# Stepwise changes to a minibinder against the reductase component of 4-hydroxyphenylacetate 3-monooxygenase

The target is the reductase component of 4-hydroxyphenylacetate 3-monooxygenase from Pseudomonadota.

Target sequence: MSARSALALAVEPSEQALAEDFKRAMRRLTSTVSIIATGVDGTRSGMVATAVSSLCTEPPSLLICINRTASLYQPLLANQRFSVNLLDATQSRLVGIFAGQLKGSARFEHGQWESADDLPYLSDAQATLFCSVDARLSYATHEVIVGRVEKSRVNERISPLLWQDGKPAQSCELIH

Starting binder sequence: MTTRERLIARLREFGFSRERAEEIADLILAVTDDDAAAAEDELTWFLFNQDDPDARIEELRRRLRRRR

Predicted complex (target, then binder):
Amino acid sequence: MSARSALALAVEPSEQALAEDFKRAMRRLTSTVSIIATGVDGTRSGMVATAVSSLCTEPPSLLICINRTASLYQPLLANQRFSVNLLDATQSRLVGIFAGQLKGSARFEHGQWESADDLPYLSDAQATLFCSVDARLSYATHEVIVGRVEKSRVNERISPLLWQDGKPAQSCELIH
Amino acid sequence: MTTRERLIARLREFGFSRERAEEIADLILAVTDDDAAAAEDELTWFLFNQDDPDARIEELRRRLRRRR
Repeated sequence: MSARSALALAVEPSEQALAEDFKRAMRRLTSTVSIIATGVDGTRSGMVATAVSSLCTEPPSLLICINRTASLYQPLLANQRFSVNLLDATQSRLVGIFAGQLKGSARFEHGQWESADDLPYLSDAQATLFCSVDARLSYATHEVIVGRVEKSRVNERISPLLWQDGKPAQSCELIH
Repeated sequence: MTTRERLIARLREFGFSRERAEEIADLILAVTDDDAAAAEDELTWFLFNQDDPDARIEELRRRLRRRR
């Protein structure tokens, strides 16, 4: 048996290696930590996320990716509206709470949450984007959701909570 | 600081209780064979994939049973 034939038969280890390589590569994609939130009939739902990206400016749009088993998914679809709250570097404690240390609306007892048109938002976040669901695509375990941005709030201080190389981080400007 | 201590400290900073943070860290290290880089990857996916830690803990335990 040639070396090429033996290598072709070793599928399982190479599939595991690719998955590990993918995760390693994704650590180089630094992103802002966000909380995505919505509300239905007075009940607030929200979860921490990093899968948030601008999409286009005309119309102002972003996308988010949500696991369909996440507690946020059904309320978000029911409301068709959500907020994207980009966290401040000082808000790292909210990560665990909104990753599920607490369940349901109890999460919102932590952080400075307010409402705008019945949509919860984090008032001291780096920014909040108030969105309506405009399009969706199911892929594997996740839903890609296009959010049409209808209103935004921006903190003048730039101090984002980043996820960098598998760790929380903060930003600084490049020195020229 | 050991990888375990670093994982626990990070989970505690994020608001997990010490008991929960130790449980999560120990499971992550077990499924990654104490590989520090792989453990950091696993923690990232633990935090951001879905918001039910009990389900994610059970998934990690299931992976260990399959590996022995």

All structures and binding outcomes here are computer predictions, not measurements.

Step 1. The binder receives Arg20Gln, Phe48Leu, Gln50Tyr and Ala55Gln. Phe48, in helix 3, lies against the target's Val33, Val48, Ala49, Thr50 and Trp163, while Gln50, in the following loop, meets target Asn67 and hydrogen-bonds to Thr69. The other two make no steady contact. Predicted affinity decreases, and the starting design is retained. The variant cannot be placed reliably, but leucine may fill the largely nonpolar patch less well than phenylalanine.

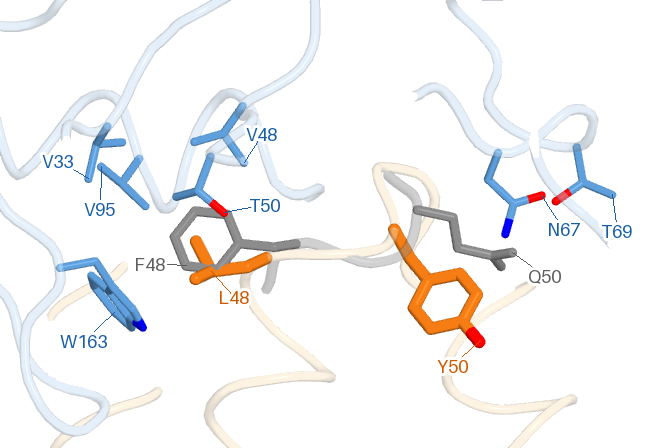
Phe48Leu and Gln50Tyr near target Val33, Asn67, Thr69 and Trp163, with old side chains in gray, new ones in orange and target residues in blue. These views use one predicted model apiece and draw its polar contacts as dashes; the description keeps to bonds found in a majority of the models.

Step 2. Gln50Arg and Asp52Tyr alter the loop after helix 3, where Gln50 bonds to target Thr69 and Asp52 grazes target Ala99 and Lys103. Predicted affinity decreases sharply, so both are dropped. The binding mode is uncertain. Larger side chains may crowd this loop, and the added positive charge may disagree with Lys103.

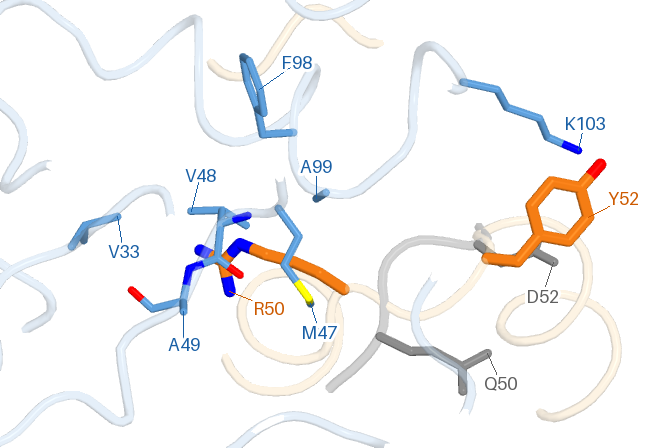
Gln50Arg and Asp52Tyr, overlaid on the earlier pose, with target Met47, Ala99 and Lys103.

Step 3. The changes are Glu13Tyr, Phe16Tyr, Asp41Gln and Asp54Glu. Glu13 in helix 1 hydrogen-bonds to target Ser92, and the loop residue Phe16 rests on target Gly96 and Gln101. Asp41 in helix 3 forms a salt bridge with target Arg27, and Asp54 in helix 4 brushes target Lys103. A large decrease in predicted affinity follows, and none is kept. No dependable complex emerges, though leaving Arg27 without an acidic partner could contribute.

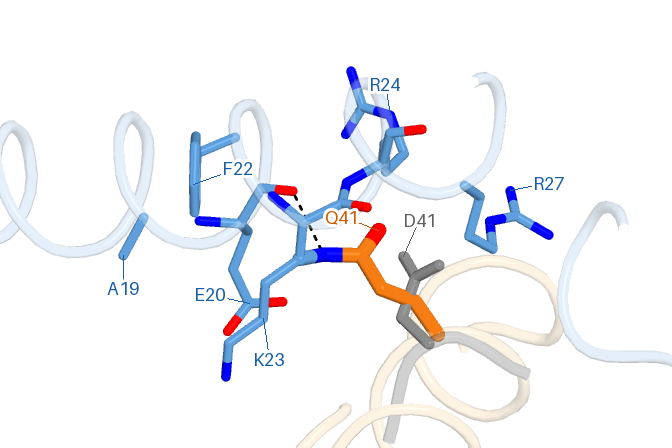
Asp41Gln with target Lys23, Arg24 and Arg27.

Step 4. Gly15His replaces a loop residue whose backbone bonds to target Gln101, and Phe48Ile replaces the ring on the target's nonpolar patch. Predicted affinity is essentially unchanged, and the starting design stays. The binder shifts: Ile48 reaches only target Thr50 and Trp163, His15 meets target Gly96 and Ile97, and binder Phe14 trades target Ser92 for Ala99. New contacts around the first loop may offset those lost.

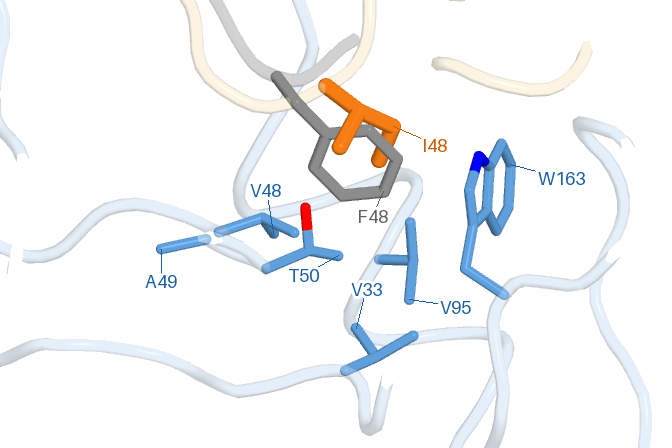
Phe48Ile with target Val33, Val48, Thr50 and Trp163.

Step 5. Leu47Glu and Asp54Arg are tested together. Leu47 in helix 3 leans on target Trp163, and Asp54 lies at the edge of target Lys103. Predicted affinity decreases greatly, and the pair is discarded. With no trustworthy pose, one can only infer that a carboxylate is poorly suited to the indole surface, or that arginine is repelled by the lysine.

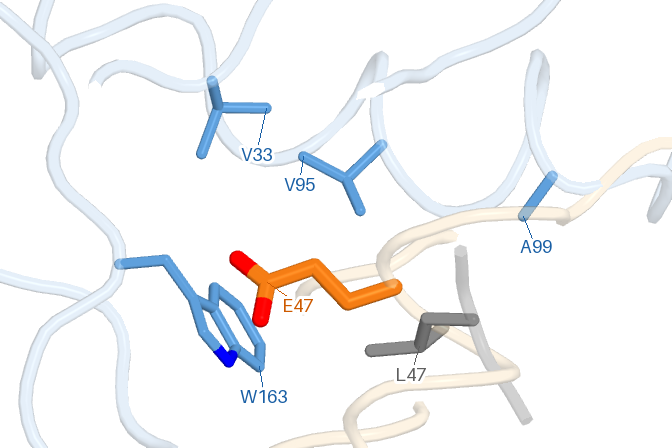
Leu47Glu, overlaid on the earlier pose, with target Val95, Ala99 and Trp163.

Step 6. This variant combines Ala37Glu, Asp41Ala and Trp45Phe in helix 3 with Arg56Tyr in helix 4. Ala37 skims target Arg27, Asp41 pairs with it, Trp45 covers target Phe22 and Lys23, and Arg56 has no steady partner. Predicted affinity holds about level, and the changes are not adopted. Glu37 forms salt bridges with target Arg27 and Arg28, plausibly standing in for Asp41. Phe45 keeps the tryptophan's partners and adds target Met26, while binder Glu13 and Gln50 lose their hydrogen bonds.

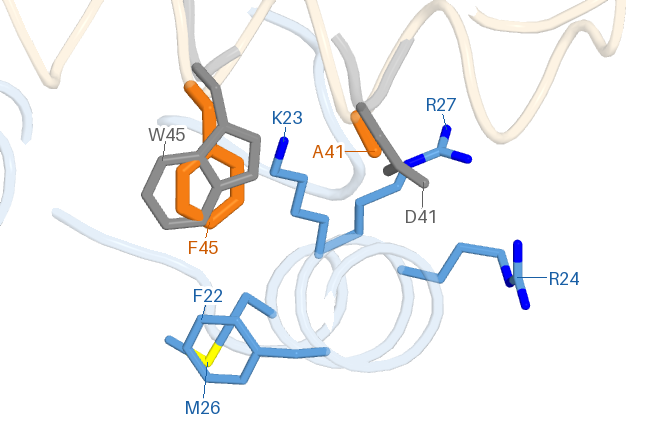
Asp41Ala and Trp45Phe with target Phe22, Lys23, Met26 and Arg27.

Step 7. Phe16Val changes the side chain lying on target Gly96 and Gln101, and Glu40Lys changes a helix 3 residue loosely touching target Arg27, Gly166 and Lys167. The result is a steep decrease in predicted affinity, and neither is retained. The complex is poorly defined. Valine may cover the glycine surface less well than a flat ring, and lysine would face positive charges.

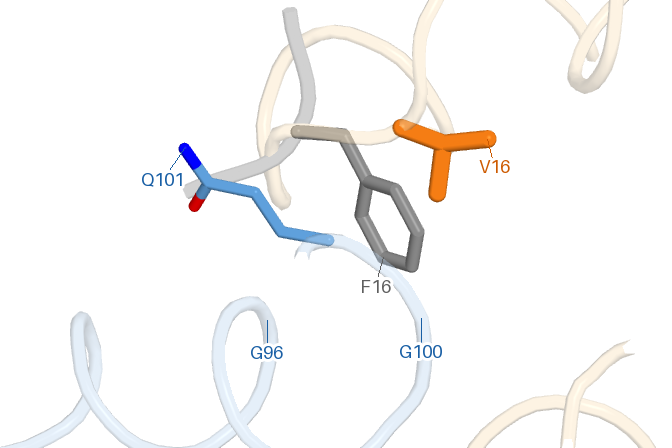
Phe16Val with target Gly96, Gly100 and Gln101.

Step 8. Ala37Pro and Leu47Ala both fall in helix 3, where Ala37 is just within reach of target Arg27 and Leu47 contacts target Trp163. Predicted affinity decreases, leaving the starting design in place. The variant's position is unresolved, but alanine probably gives up nonpolar contact, and proline may disturb the helix.

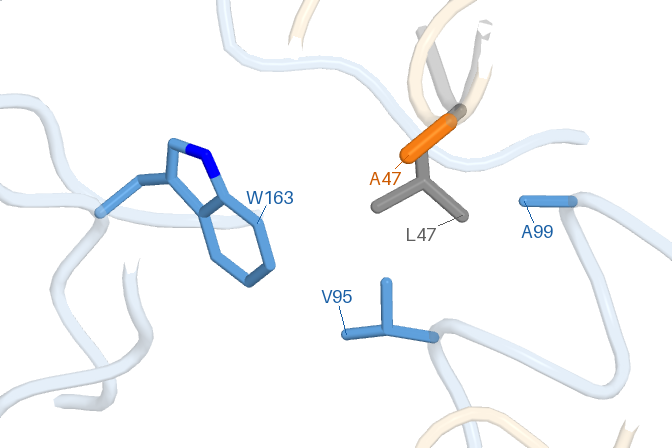
Leu47Ala with target Val95, Ala99 and Trp163.

Step 9. Glu40Asp and Asn49Glu are introduced in helix 3. Glu40 only brushes target Arg27, Gly166 and Lys167, and Asn49 bonds through its backbone to target Asn67. Predicted affinity increases substantially, making this the best design so far. Asp40 settles against Gly166 and forms a salt bridge with Lys167. Glu49 keeps the backbone bond and adds a side-chain bond to Asn67, although binder Trp45 loses target Phe22. The shorter acid at 40 and the longer side chain at 49 seem to reach their partners better, but their contributions cannot be separated.

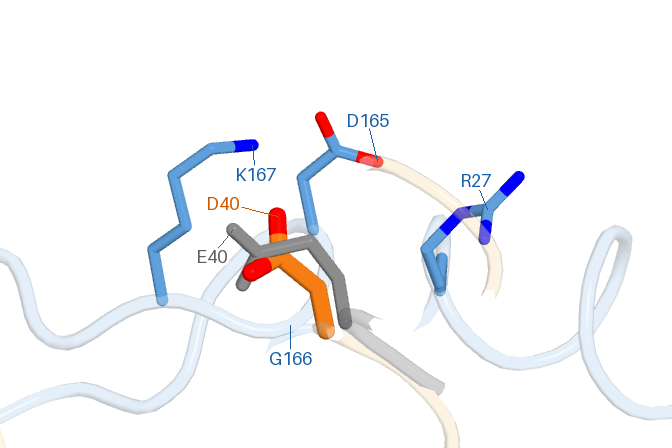
Glu40Asp with target Arg27, Gly166 and Lys167.

Step 10. Glu13Asp, Phe16Ile, Asp40Val and Asp51Lys are made on this new background. Glu13 bonds to target Ser92, Phe16 covers target Gly96 and Gln101, and Asp40 pairs with target Lys167. The loop residue Asp51 sits against target Met47 and Ala99, hydrogen-bonds to Ser71 and forms a salt bridge with Arg107. Predicted affinity decreases markedly, and the step 9 design stands. No reliable pose is found. Removing both salt-bridging acids and placing a lysine beside Arg107 are likely liabilities.

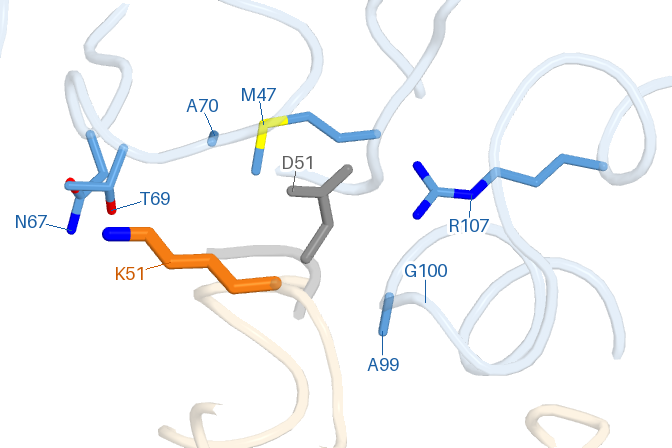
Asp51Lys, overlaid on the earlier pose, with target Met47, Ala99 and Arg107.

Step 11. Glu13Arg replaces the partner of target Ser92, and Phe48Val replaces the ring lying on target Val33 and Trp163. There is a large decrease in predicted affinity, and both are set aside. The binding mode is unclear. Valine may be too small for the patch, but isoleucine was tolerated in step 4, so the charge reversal at 13 may matter as well.

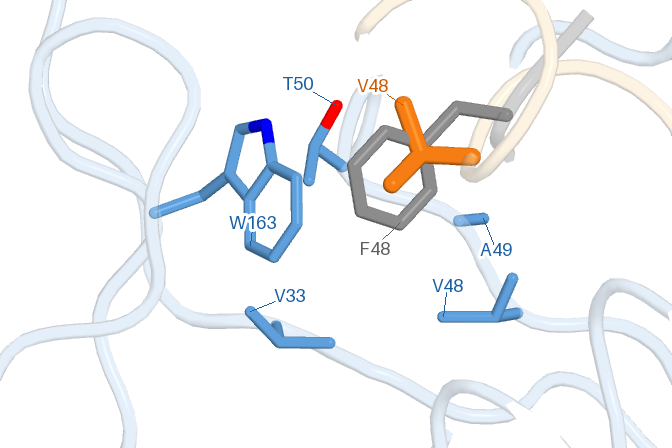
Phe48Val with target Val33, Val48, Thr50 and Trp163.

Step 12. The binder takes Asp41Ser, Leu47Met, Glu49Arg and Asp51Ser. The old residues contact the target at Arg27 (Asp41), Val95 and Trp163 (Leu47), Asn67 (Glu49), and Ser71 and Arg107 (Asp51). Predicted affinity decreases strongly, and nothing is carried forward. The variant has no well-defined placement. Stripping acids from a face that meets target arginines probably costs electrostatic attraction.

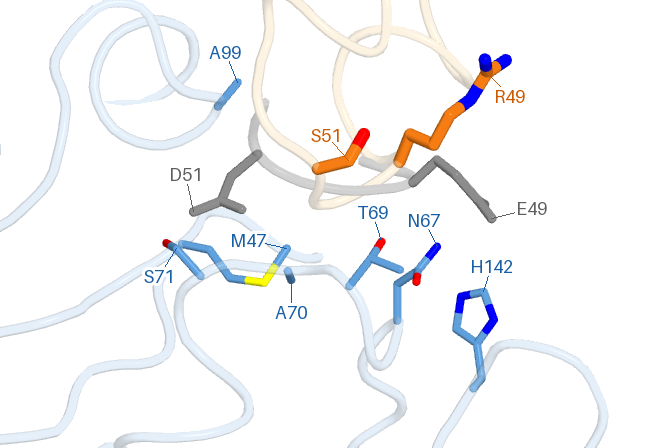
Asp51Ser and Glu49Arg, overlaid on the earlier pose, with target Asn67, Ser71 and His142.

Step 13. Phe48Met swaps the ring on the target's nonpolar patch for a flexible chain, and Asp51Glu lengthens the acid held by target Ser71 and Arg107. Predicted affinity decreases by a wide margin, so the best design so far is unchanged. Without a credible pose the cause is open. Charge is conserved, which suggests that shape matters at one or both sites.

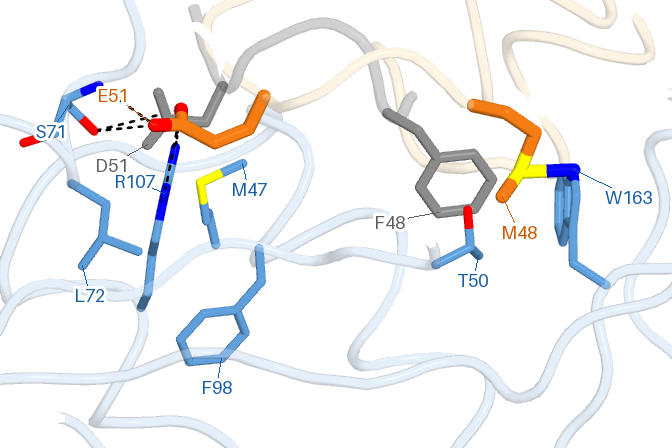
Asp51Glu and Phe48Met with target Ser71, Arg107 and Trp163.

Step 14. Phe14Arg and Gly15Arg alter the end of helix 1 and the next loop. Phe14 nestles among target Ser92, Val95, Trp163 and Pro168, while Gly15 grazes target Arg93 and Gln101. The pair brings a large decrease in predicted affinity and is not kept. The complex is uncertain, but Arg14 would presumably put a charge in a mostly nonpolar site, and Arg15 another near Arg93.

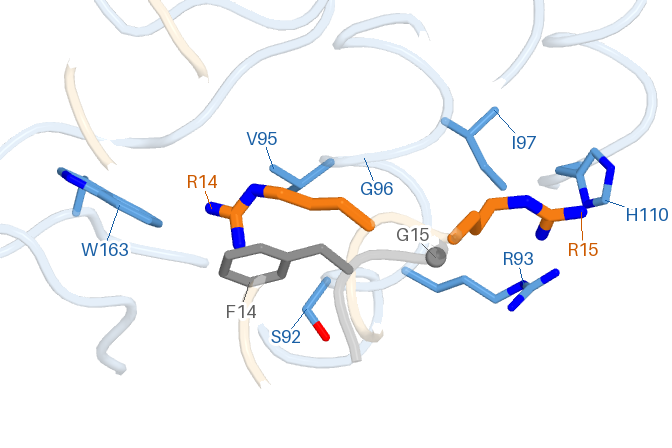
Phe14Arg and Gly15Arg, overlaid on the earlier pose, with target Arg93, Val95 and Trp163.

Step 15. Ser17Tyr, Arg20Leu, Asp52Asn and Pro53Asn affect the binder's rim. Ser17 (first loop) and Arg20 (helix 2) lightly touch target Gln101, Asp52 skims target Ala99 and Lys103, and Pro53 (helix 4) rests on target Gly100. Predicted affinity decreases steeply, and all are dropped. No pose is dependable, and these modest contacts do not explain the loss. Removing proline might loosen the neighboring Asp51 loop.

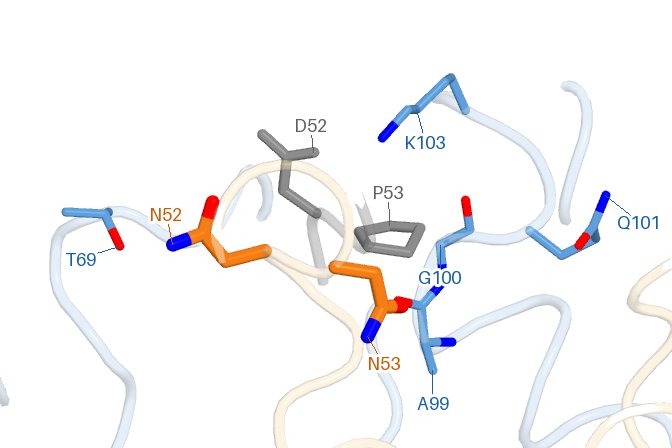
Pro53Asn and Asp52Asn, overlaid on the earlier pose, with target Ala99, Gly100 and Lys103.

Step 16. Glu13Asp shortens the acid bonded to target Ser92, and Ala37Glu replaces a residue whose backbone now bonds to target Arg27. Predicted affinity increases, and the variant becomes the best design so far. Asp13 preserves the hydrogen bond, while Glu37 lies along Arg27 and forms a salt bridge with it. That added pairing, with binder Asp41 still present, is the likelier source of the gain, although neither change is tested alone.

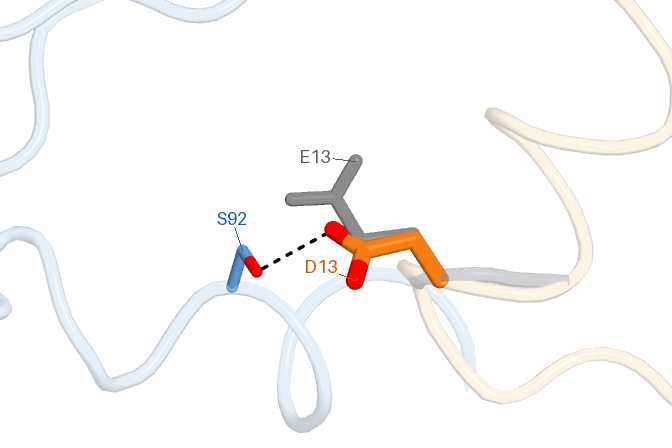
Glu13Asp with target Ser92.

Step 17. Phe16Met and Arg20Tyr come next. Phe16 lies on target Gly96 and Gln101, and Arg20 brushes target Gly100 and Gln101. Predicted affinity decreases greatly, and the step 16 design is retained. Met16 contacts Gly96 and Gly100, and Tyr20 presses on Gly100 and Gln101. Binder Glu42 and Glu49 gain bonds to target Lys23 and His142, respectively, but Asp13 loses its bond to target Ser92 and Asp51 fits less closely against target Ala99 and Arg107. The new contacts apparently do not make up for the disturbed ones.

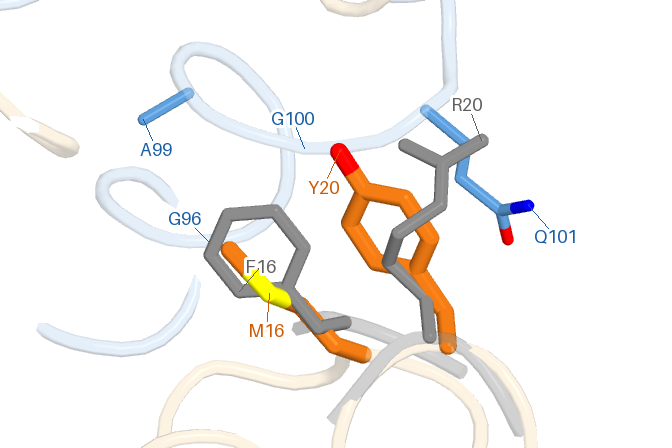
Phe16Met and Arg20Tyr with target Gly96, Gly100 and Gln101.

Step 18. The changes are Arg10Gln, Phe14Leu, Ala38Leu and Arg68Gln. In helix 1, Arg10 touches target Pro168 and Phe14 occupies the site by target Val95 and Trp163. Ala38 and the terminal Arg68 have no steady partners. Predicted affinity increases, and all four are kept. Leu14 retains target Ser92, Val95, Trp163 and the backbone bond to Gly96, while Gln10 only grazes target Lys167 and Pro168. Binder Asp13 and Leu47 lose target Ser92 and Val95, respectively, and binder Arg6 comes near the like-charged Lys167. The contacts do not explain the gain, though a lower positive charge may help.

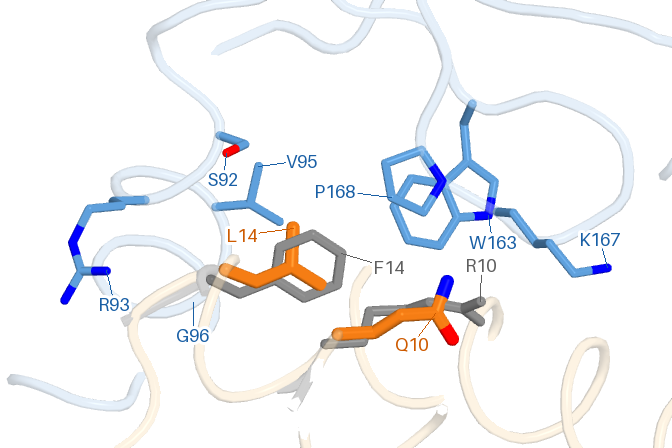
Phe14Leu and Arg10Gln with target Val95, Trp163, Lys167 and Pro168.

The step 18 design is the best overall, with a confidently modelled interface and much higher predicted affinity than the start. It carries Arg10Gln, Glu13Asp, Phe14Leu, Ala37Glu, Ala38Leu, Glu40Asp, Asn49Glu and Arg68Gln.

Final binder sequence: MTTRERLIAQLRDLGFSRERAEEIADLILAVTDDDAELADDELTWFLFEQDDPDARIEELRRRLRRRQ

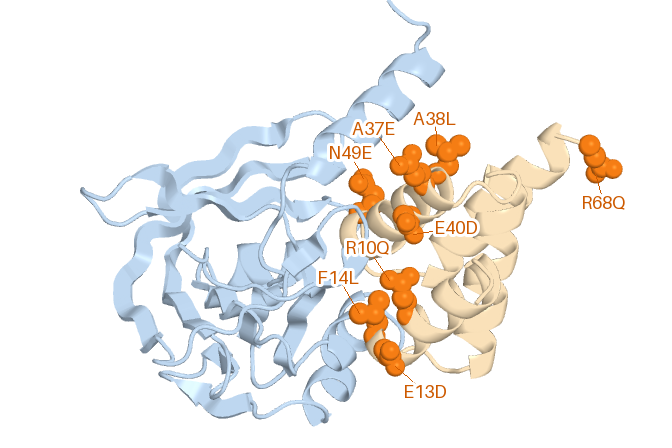
The final complex, with the target in pale blue, the binder in pale orange and side chains that differ from the start as orange spheres.

The predictions favor a nonpolar center surrounded by acids. Binder Leu14, Leu47 and Phe48 gather around target Trp163, where Thr44 adds a hydrogen bond. Position 14 accepts leucine or phenylalanine, and position 48 favors phenylalanine, with isoleucine tolerated in a shifted pose. Phe16 covers target Gly96 and Gln101, and an aromatic residue at 45 covers target Phe22 and Lys23. Around them, binder Glu37 and Asp41 pair with target Arg27, Asp40 with Lys167, Asp51 with Ser71 and Arg107, and Asp52 with Lys103, while Glu49 hydrogen-bonds to Asn67.

The predictions disfavor charged residues in the nonpolar center, positive charge facing the target's arginines and lysines, and bulky replacements at 50 and 52. Every variant that replaces Phe16, Leu47 or Asp51 has lower predicted affinity, even when the replacement is conservative. Because changes are always made in groups, these single-position preferences remain inferences.